The target was an HTH gntR-type domain-containing protein from Prauserella.

Target sequence: MDHDGPDFVWEQVAADLRADIESGALAPGVRLPSESALASIYGVARGTIGRALLKLKEDGLVVTRFGRGTFVART

Starting antibody Fv, with its heavy chain (HC) and light chain (LC) each numbered sequentially: VH: EVQLVESGGGLVKPGGSLKLSCAASGFTFSTGRESWVRQTPEKRLEWVAMINLFNGNTYYPDSVKGRFTISRDNAKNTLYLQMSSLRSEDTAMYYCARLGKDLPIWYWGQGTLVTVSA VL: DIQMTQSPASQSASLGESVTITCLASQTVDDLLAWYQQKPGKSPQLLIYAIDNLADGVPSRFSGSGSGTKFSFKISSLQAEDFVSYYCQQHFRNTLTFGGGTKLEIK

A model of the two together, with the target as the first chain:
């Protein structure tokens, strides 16, 4: 992560998660860690994770299921 | 195939120093967390260092803080543990471990034995 | 540091029985709790992550549950290969604390 780079931190998190989804490291249908867990893993604020996940949702890469969490979208 | 290979273990006298290496191959991910975890003769598992590759920060438990240093050479995809002021209670099998972004530990190496004895 | 208290330290059981292992955390670890199996002479292997998610290839007879500070790990219908050691582990706040382990022995 590069806090001094041209991209916002949330964009860097989104790109990193996207790479895992596209490579298959995070397989279709797999439940992602919670926002709190991802914040801990990346060492960023929870709001930063929320922004990154919103982008992934907008791009169709993840879906949110009420009361069950966020999952990698099925293709 | 993902492989983690530790090296650098051996016999060392109390107060001595030793540097462990962990060569990694087969990773397709750009970031993650990497750790050194030891297993004592009593079979307790204890982490001794972690580096968060996303932000570059390092973390240590109090038992080794100031004596152990974790570092990484990204070009060689190699993780290091510099140990100094070694004590008999540091005797253990030392594993390197790679944590995924969504999992606690995905991969463990085979371990390298460190014995601290007069 | 977050302390993980795992019990029991050892447990005897027969083939086909079920066993439950418990871990208590000294403070909340969110859902950052995992369970590992360790066979003699081998490094630990991940069984369960995020409390109740089975790692890839792990049989459904393994399960996890819990929340907050109290977590349980269950093996249903014990098989011969299950009589090995098990560890819980938390990874909250970039620390990795393990429980003391449970050795499962065949009766």
């Amino acid at each position: 992560m590069d806090h001094d780079g041209p991209d916002f931190v949330w964009e860097q998190v989104a790109a990193d998660l996207r790479a895992d989804i596209e490579s298959g490291a995070l397989a279709p249908g797999v439940r992602l860690p919670s926002e709190s867990a991802l914040a801990s893993i990346y060492g960023v604020a929870r709001g930063t994770i929320g922004r990154a996940l919103l982008k992934l949702k907008e791009d169709g890469l993840v879906v949110t299921r009420f009361g069950r969490g966020t999952f990698v979208a099925r293709t | 195939e993902v492989q983690l290979v530790e090296s650098g273990g051996g016999l060392v006298k109390p107060g001595g120093s030793l540097k462990l290496s962990c060569a990694a191959s087969g990773f397709t991910f750009s970031t993650g967390r990497e750790s050194w975890v030891r297993q004592t003769p009593e079979k307790r598992l204890e982490w001794v260092a972690m580096i968060n590759l996303f932000n570059g920060n390092t973390y240590y438990p109090d038992s080794v803080k100031g004596r152990f240093t974790i570092s990484r050479d990204n070009a060689k995809n190699t993780l290091y543990l510099q140990m100094s002021s070694l004590r008999s209670e540091d005797t253990a099998m030392y594993y390197c471990a790679r944590l995924g972004k969504d999992l606690p530990i995905w991969y463990w190496g085979q371990g390298t034995l460190v014995t601290v004895s007069a | 540091d977050i302390q993980m208290t795992q019990s029991p330290a050892s447990q005897s059981a027969s083939l086909g029985e079920s066993v439950t292992i418990t871990c208590l955390a000294s403070q909340t670890v969110d859902d950052l709790l995992a369970w590992y199996q360790q066979k003699p002479g081998k490094s630990p292997q991940l069984l369960i992550y995020a409390i109740d998610n089975l790692a890839d290839g792990v049989p459904s007879r393994f399960s996890g549950s819990g929340s907050g500070t109290k977590f349980s790990f269950k093996i249903s219908s014990l098989q011969a290969e299950d009589f090995v050691s098990y560890y819980c582990q938390q990874h909250f706040r970039n620390t990795l604390t393990f429980g003391g382990g449970t050795k499962l022995e065949i009766k």

All structures and effects on binding described here were computed predictions, not measurements.

The first candidate combined HC Thr31→Tyr in CDR-H1 with HC Lys101→Arg in CDR-H3. The starting antibody had no reliable placement on the target, so neither old residue had assignable contacts. In simulations of the complex, the variant was predicted to bind less favorably than the parent sequence. Its own placement was also uncertain, leaving the loss unexplained.

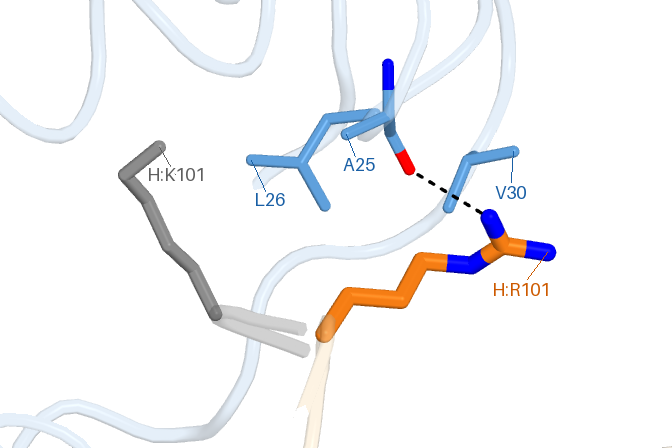
HC Lys101→Arg is overlaid near target Ala25, Leu26 and Val30, with the old side chain gray, the new one orange and target residues blue. The close-ups each come from a single predicted structure, whose polar contacts are dashed; the discussion ignores those that don't recur across predictions.

The next candidate paired HC Ser30→Arg in CDR-H1 with LC Asn94→Gly in CDR-L3, again at positions with no known partners. The pair appeared to compromise predicted binding. Adding a charge to one loop and removing a side chain from another produced no dependable pose.

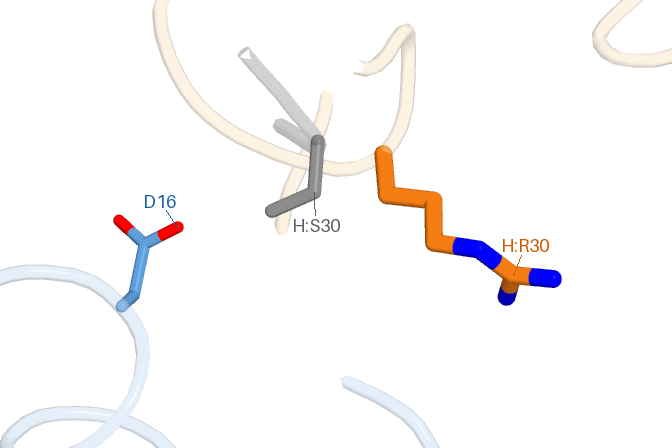
HC Ser30→Arg is shown with target Asp16.

Four LC edits followed: Asp30→Val and Leu32→Ala in CDR-L1, Tyr49→Leu in the framework, and Asp52→Tyr in CDR-L2. What the old residues touched was unknown. The model suggested that these edits left affinity lower than before. They removed two negative charges, but without a settled complex no cause could be identified.

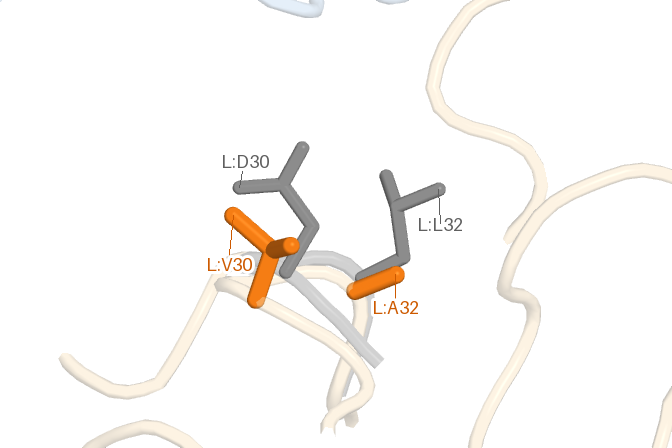
LC Asp30→Val and Leu32→Ala are overlaid, with no target residue close enough to draw.

Another candidate joined HC Thr31→Gly to LC Asp30→Gln, Asp52→Gly and Phe92→Tyr, the last in CDR-L3. None of these positions had established contacts. When modelled with the target, this variant was expected to bind less favorably than the parent sequence. Its orientation remained too doubtful to interpret.

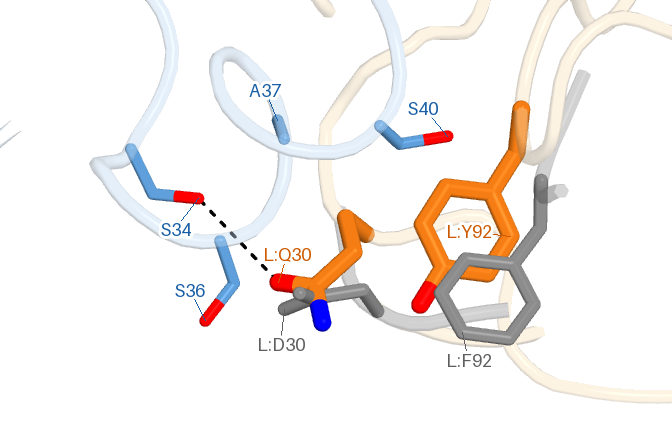
LC Asp30→Gln and Phe92→Tyr are shown with target Ser34, Ser36, Ala37 and Ser40.

LC Asp30→Tyr, Ala50→Lys, Phe92→Met and Arg93→Asn then altered all three LC binding loops, whose partners were still undefined. In the prediction, the set appeared to weaken binding. No trustworthy interface emerged to explain why, and the starting antibody remained the parent sequence.

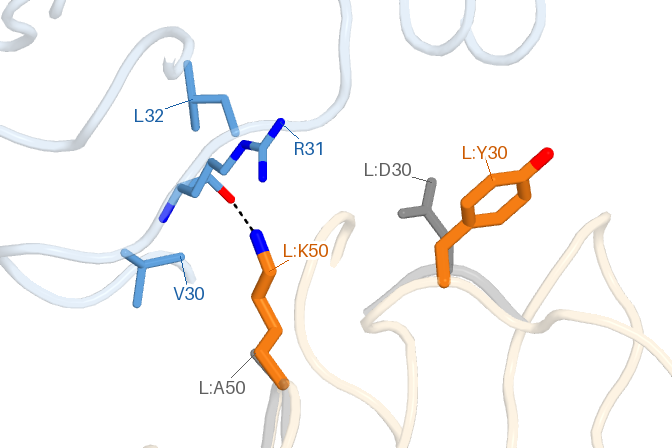
LC Asp30→Tyr and Ala50→Lys are overlaid near target Val30, Arg31 and Leu32.

HC Phe29→Ser in CDR-H1 and LC Arg93→Gly in CDR-L3 replaced two large residues, neither with assignable contacts. The model suggested that the pair left affinity higher than before, and this candidate became the parent sequence.

The antibody now had a defined pose. The backbone of LC Gly93 hydrogen-bonded to target Ser40, while HC Ser29 made no lasting contact. Glycine may have let CDR-L3 approach the helix carrying Ser40, since it takes little room and permits unusual backbone angles. Neither edit was tested alone, however.

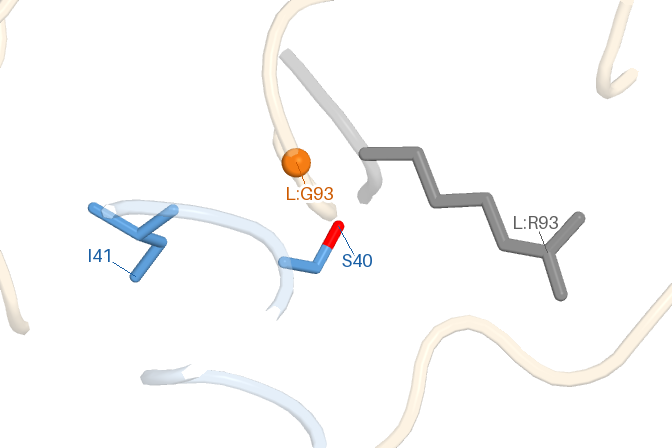
LC Arg93→Gly is overlaid near target Ser40 and Ile41.

The next candidate carried HC Phe54→Lys and LC Phe92→Leu. HC Phe54, in CDR-H2, had rested against target Gln12, Val13, Asp16 and Tyr42, and LC Phe92 against target Ala37 and Ser40. In simulations, the variant was predicted to bind far less favorably than the parent sequence and could no longer be placed reliably. A flexible, charged lysine was plausibly a poor substitute for a ring spanning two target helices, although the LC edit could also have contributed.

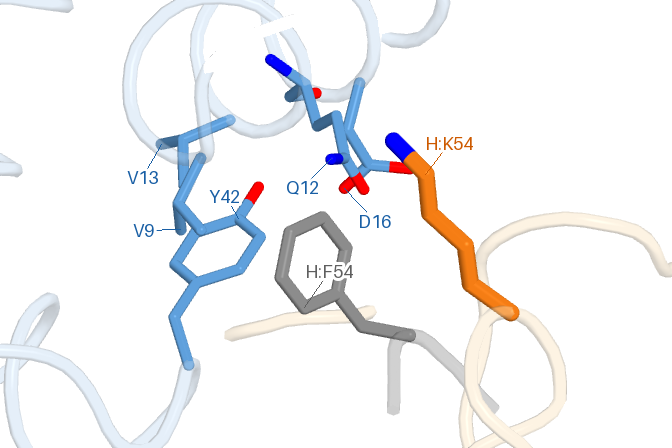
HC Phe54→Lys is overlaid among target Val9, Gln12, Val13, Asp16 and Tyr42.

HC Phe54→Gln came next, together with LC Gly93→Asn. These replaced the same ring and the glycine whose backbone bonded to target Ser40. The edits appeared to compromise predicted binding severely, and the pose again became uncertain. Both polar replacements of HC Phe54 had now accompanied large losses, suggesting that its nonpolar surface mattered, though asparagine might separately have disturbed CDR-L3.

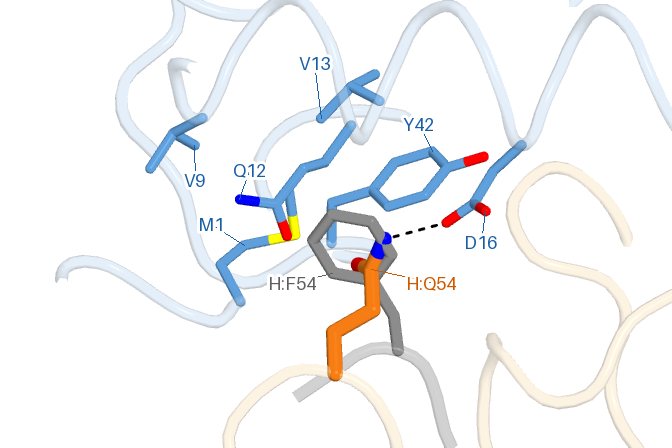
HC Phe54→Gln is shown with target Val9, Gln12, Val13, Asp16 and Tyr42.

Within CDR-H1, HC Ser30→Arg and Glu34→Met changed two residues that had no consistent contact with the target. The model suggested that they left affinity lower than before. Neither new side chain engaged the target either, so direct contacts did not explain the decline.

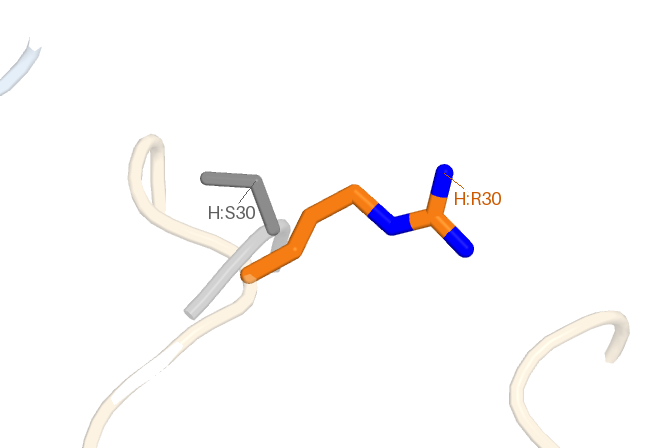
HC Ser30→Arg is shown with no target residue near enough to draw.

HC Thr31→Ala was then combined with LC Asp31→Pro in CDR-L1. The threonine had leaned on and hydrogen-bonded to target Asp16, and the aspartate had formed a salt bridge with target Arg31. In the simulated complex, this candidate was predicted to bind less favorably than the parent sequence and lacked a dependable pose. Neither new side chain could reproduce those polar interactions, and proline also restricts the backbone, so either edit could have been costly.

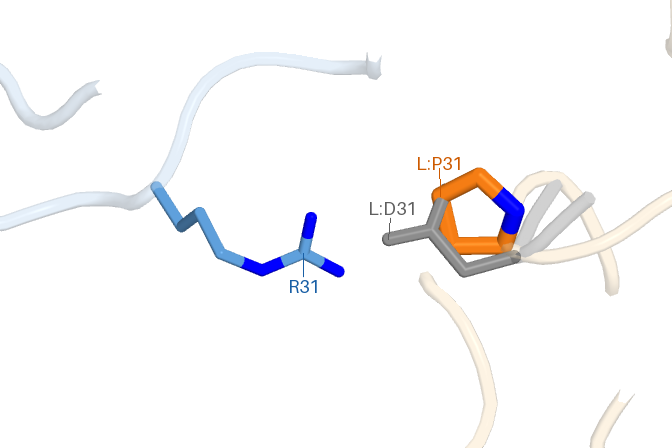
LC Asp31→Pro is overlaid beside target Arg31.

The following candidate paired LC Leu32→Val with LC Phe92→Leu. Leu32 had contacted target Pro33, Ala37 and Ile41, while Phe92 had lain against target Ala37 and Ser40. The pair appeared to boost predicted binding greatly, and both edits entered the parent sequence.

LC Val32 retained only the Ala37 contact and LC Leu92 merely grazed Ser40, but the pose shifted. HC Thr28 reached target Ala25, and HC Arg33 hydrogen-bonded to the backbone of target Ser40. HC Asn52 moved its hydrogen bond from the backbone of target Ile41 to that of Tyr42, while HC Asp102 lost contact with target Leu26. Smaller LC side chains may have allowed the HC to seat better. The presence of Phe92→Leu here also pointed to HC Phe54→Lys as the likelier cause of their earlier joint loss.

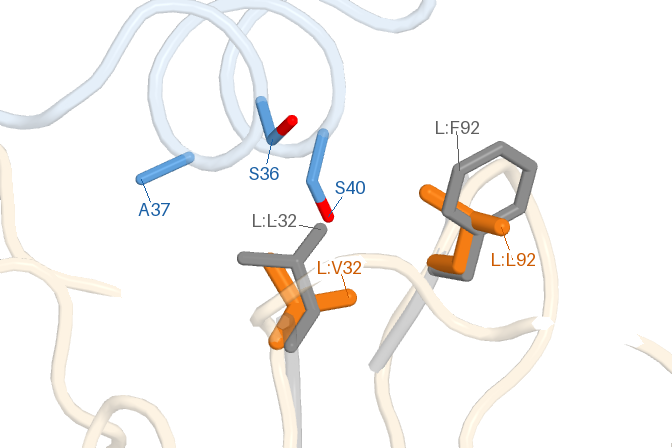
LC Leu32→Val and Phe92→Leu are overlaid near target Ser36, Ala37 and Ser40.

HC Ser29→Arg and Leu99→Val were next tried with LC His91→Asn and Gly93→Tyr. In the shifted pose, HC Ser29 had hydrogen-bonded to target Asp20, and HC Leu99 in CDR-H3 had pressed against target Ile41. LC His91 had bonded through its backbone to target Ser40, which LC Gly93 only brushed. The model suggested that the edits left affinity far lower than before.

HC Arg29 formed salt bridges with target Asp16 and Asp20 and touched Ala19. However, HC Val99 and LC Asn91 made no steady contacts, and LC Tyr93 only skimmed Ser40. HC Thr28 and Thr31 also lost their hold on target Ala25 and Asp16, respectively. The new salt bridges apparently could not offset losses spread across the interface.

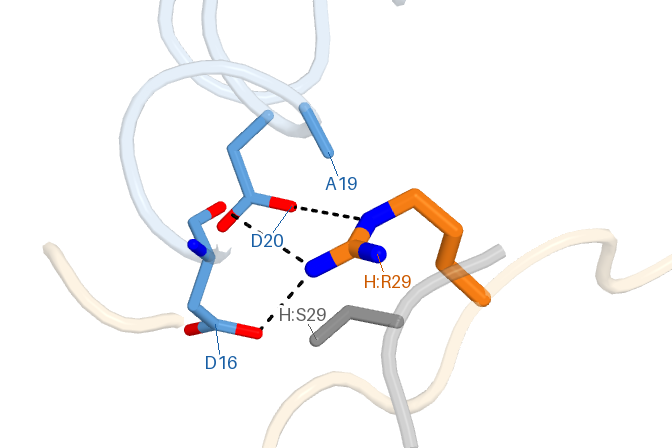
HC Ser29→Arg is overlaid near target Asp16, Ala19 and Asp20.

HC Thr58→Ile in CDR-H2 and HC Leu103→Lys in CDR-H3 replaced residues without persistent target contacts. In simulations, the variant was predicted to bind about as favorably as the parent sequence. Neither replacement engaged the target, which probably explained the tolerance for such different chemistry. The edits were not carried forward.

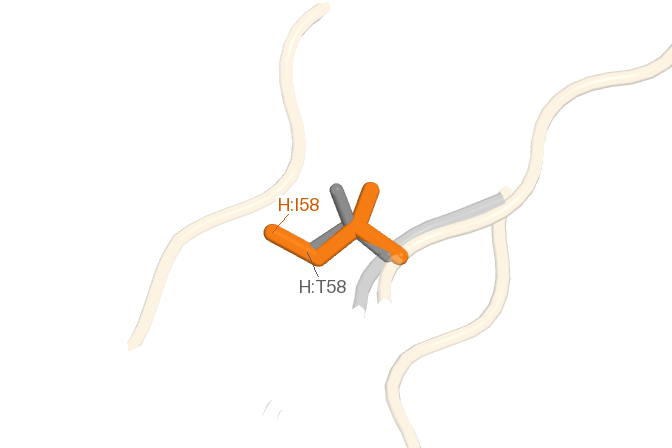
HC Thr58→Ile is shown with no target residue within drawing range.

Another candidate combined HC Gly32→Tyr, Arg33→Thr and Leu99→Ser with LC Asn94→Tyr. All three old HC residues had touched target Ile41, Gly32 only faintly, and Arg33 had also bonded to the backbone of target Ser40. LC Asn94 had just reached target Gly43. In the prediction, the combination appeared to compromise binding.

HC Tyr32 and Ser99 only grazed Ile41, and LC Tyr94 found no regular partner. HC Thr33 and Asn52 bonded to the Ile41 backbone, Asn52 giving up target Tyr42. HC Asn55 gained a bond to the Gly43 backbone and HC Phe54 reached target Val44, but HC Thr28 and Thr31 lost their packing. Reduced nonpolar cover over Ile41 may have outweighed the added hydrogen bonds, consistent with the earlier candidate that shortened HC Leu99.

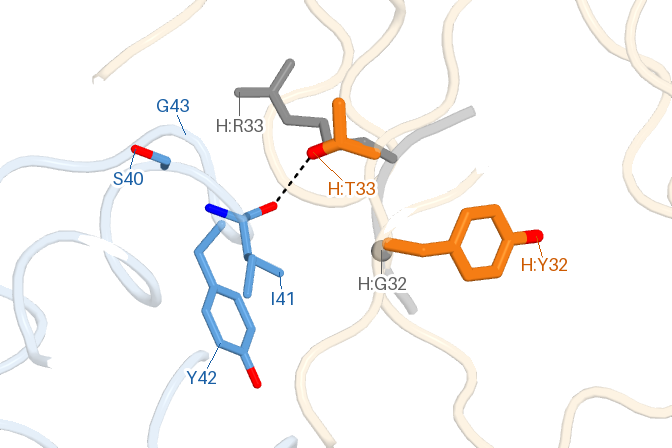
HC Arg33→Thr and Gly32→Tyr are shown with target Ser40, Ile41, Tyr42 and Gly43.

HC Ser30→Arg, Gly100→Thr and Leu103→Lys then came with LC Thr95→Ser in CDR-L3. Of the old residues, only HC Gly100 in CDR-H3 had even a light contact, with target Ile41. The model suggested that the set left affinity higher than before, and it became the parent sequence.

HC Thr100 still only brushed Ile41, HC Lys103 skimmed target Pro33, and HC Arg30 and LC Ser95 had no stable partners. The unedited HC Pro104, however, now nestled against Ile41, so a subtle adjustment of CDR-H3 may have helped. No single edit could be credited, especially as Ser30→Arg had appeared in losing candidates and Leu103→Lys in a neutral one.

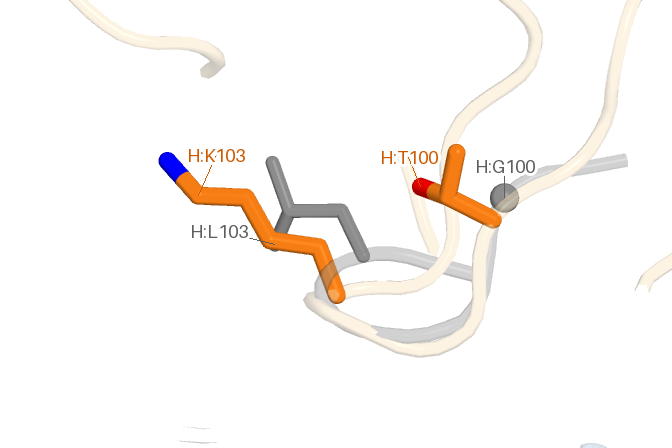
HC Gly100→Thr and Leu103→Lys are shown with no target residue close enough to draw.

In CDR-L1, LC Asp31→Ser and Val32→Lys replaced an aspartate now hydrogen-bonded to target Ser34 and a valine resting on target Ala37. In simulations of the complex, this candidate was predicted to bind less favorably than the parent sequence.

LC Ser31 made no lasting contact, while LC Lys32 hydrogen-bonded to target Ser36. HC Lys101 gained contact with target Leu17, but HC Pro104 left target Ile41, LC Asp30 lost its packing against Ser36, and LC His91 lost its bond to target Ser40. A long, charged side chain probably suited the surface at Ala37 less well than valine, though the loss of Asp31 could also have mattered.

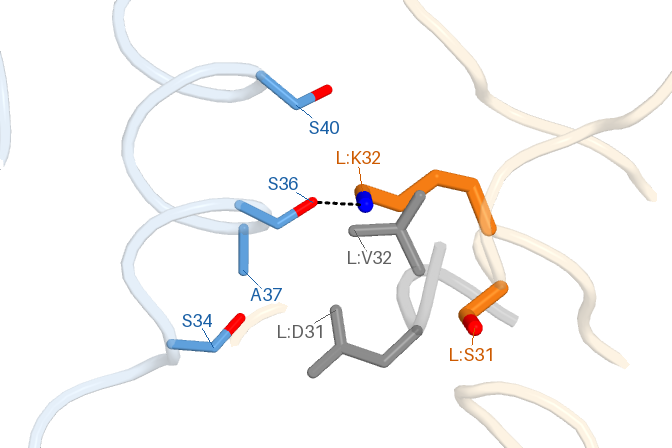
LC Val32→Lys and Asp31→Ser are shown with target Ser34, Ser36, Ala37 and Ser40.

The best design overall therefore carried HC Phe29→Ser, Ser30→Arg, Gly100→Thr and Leu103→Lys, with LC Leu32→Val, Phe92→Leu, Arg93→Gly and Thr95→Ser. It was predicted to bind far better than the starting antibody, through a confidently modelled interface.

Its sequence was: VH: EVQLVESGGGLVKPGGSLKLSCAASGFTSRTGRESWVRQTPEKRLEWVAMINLFNGNTYYPDSVKGRFTISRDNAKNTLYLQMSSLRSEDTAMYYCARLTKDKPIWYWGQGTLVTVSA VL: DIQMTQSPASQSASLGESVTITCLASQTVDDVLAWYQQKPGKSPQLLIYAIDNLADGVPSRFSGSGSGTKFSFKISSLQAEDFVSYYCQQHLGNSLTFGGGTKLEIK

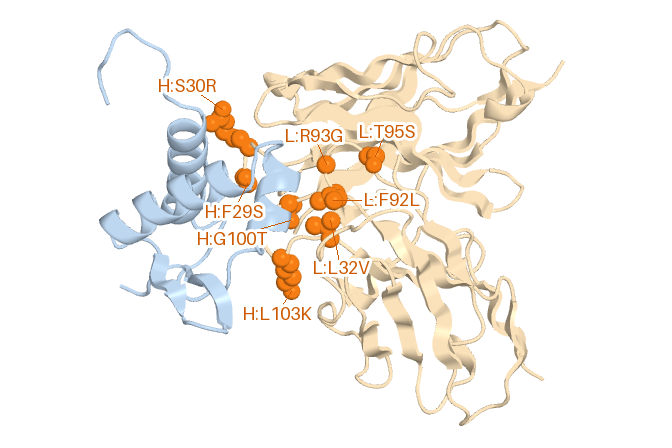
The whole final complex is shown with the target pale blue, the binder pale orange and side chains that differ from the start as orange spheres.

The predictions favored a binder with a nonpolar core over two target helices. Aromatic HC Phe54 covered target Gln12, Val13, Asp16 and Tyr42. HC Leu99 and Pro104 covered target Ile41, with the proline extending to Pro33 and Ala37.

Around that core, they favored polar partners. Target Asp16 and Asp20 took hydrogen bonds from the small hydroxyl-bearing HC Thr31 and Ser29, respectively, and salt bridges from HC Lys101, which also lay against target Ile41 and Tyr42 and hydrogen-bonded to the latter. HC Arg33 and Asn52 bonded to the target backbone from Ser40 to Tyr42, and HC Thr28 rested on target Ala25.

On the LC, the predictions preferred modest bulk: valine at 32 against target Ala37, leucine at 92 and glycine at 93. The backbones of LC His91 and Gly93 bonded to target Ser40, while LC Asp30 and Asp31 bonded to target Ser36 and Ser34, respectively.

They disfavored candidates that made HC Phe54 polar, shortened HC Leu99, replaced HC Thr31 or LC Asp31, or put lysine at LC 32, although each of those edits came with others. New salt bridges and hydrogen bonds brought no net predicted gain when packing around target Ile41 was lost.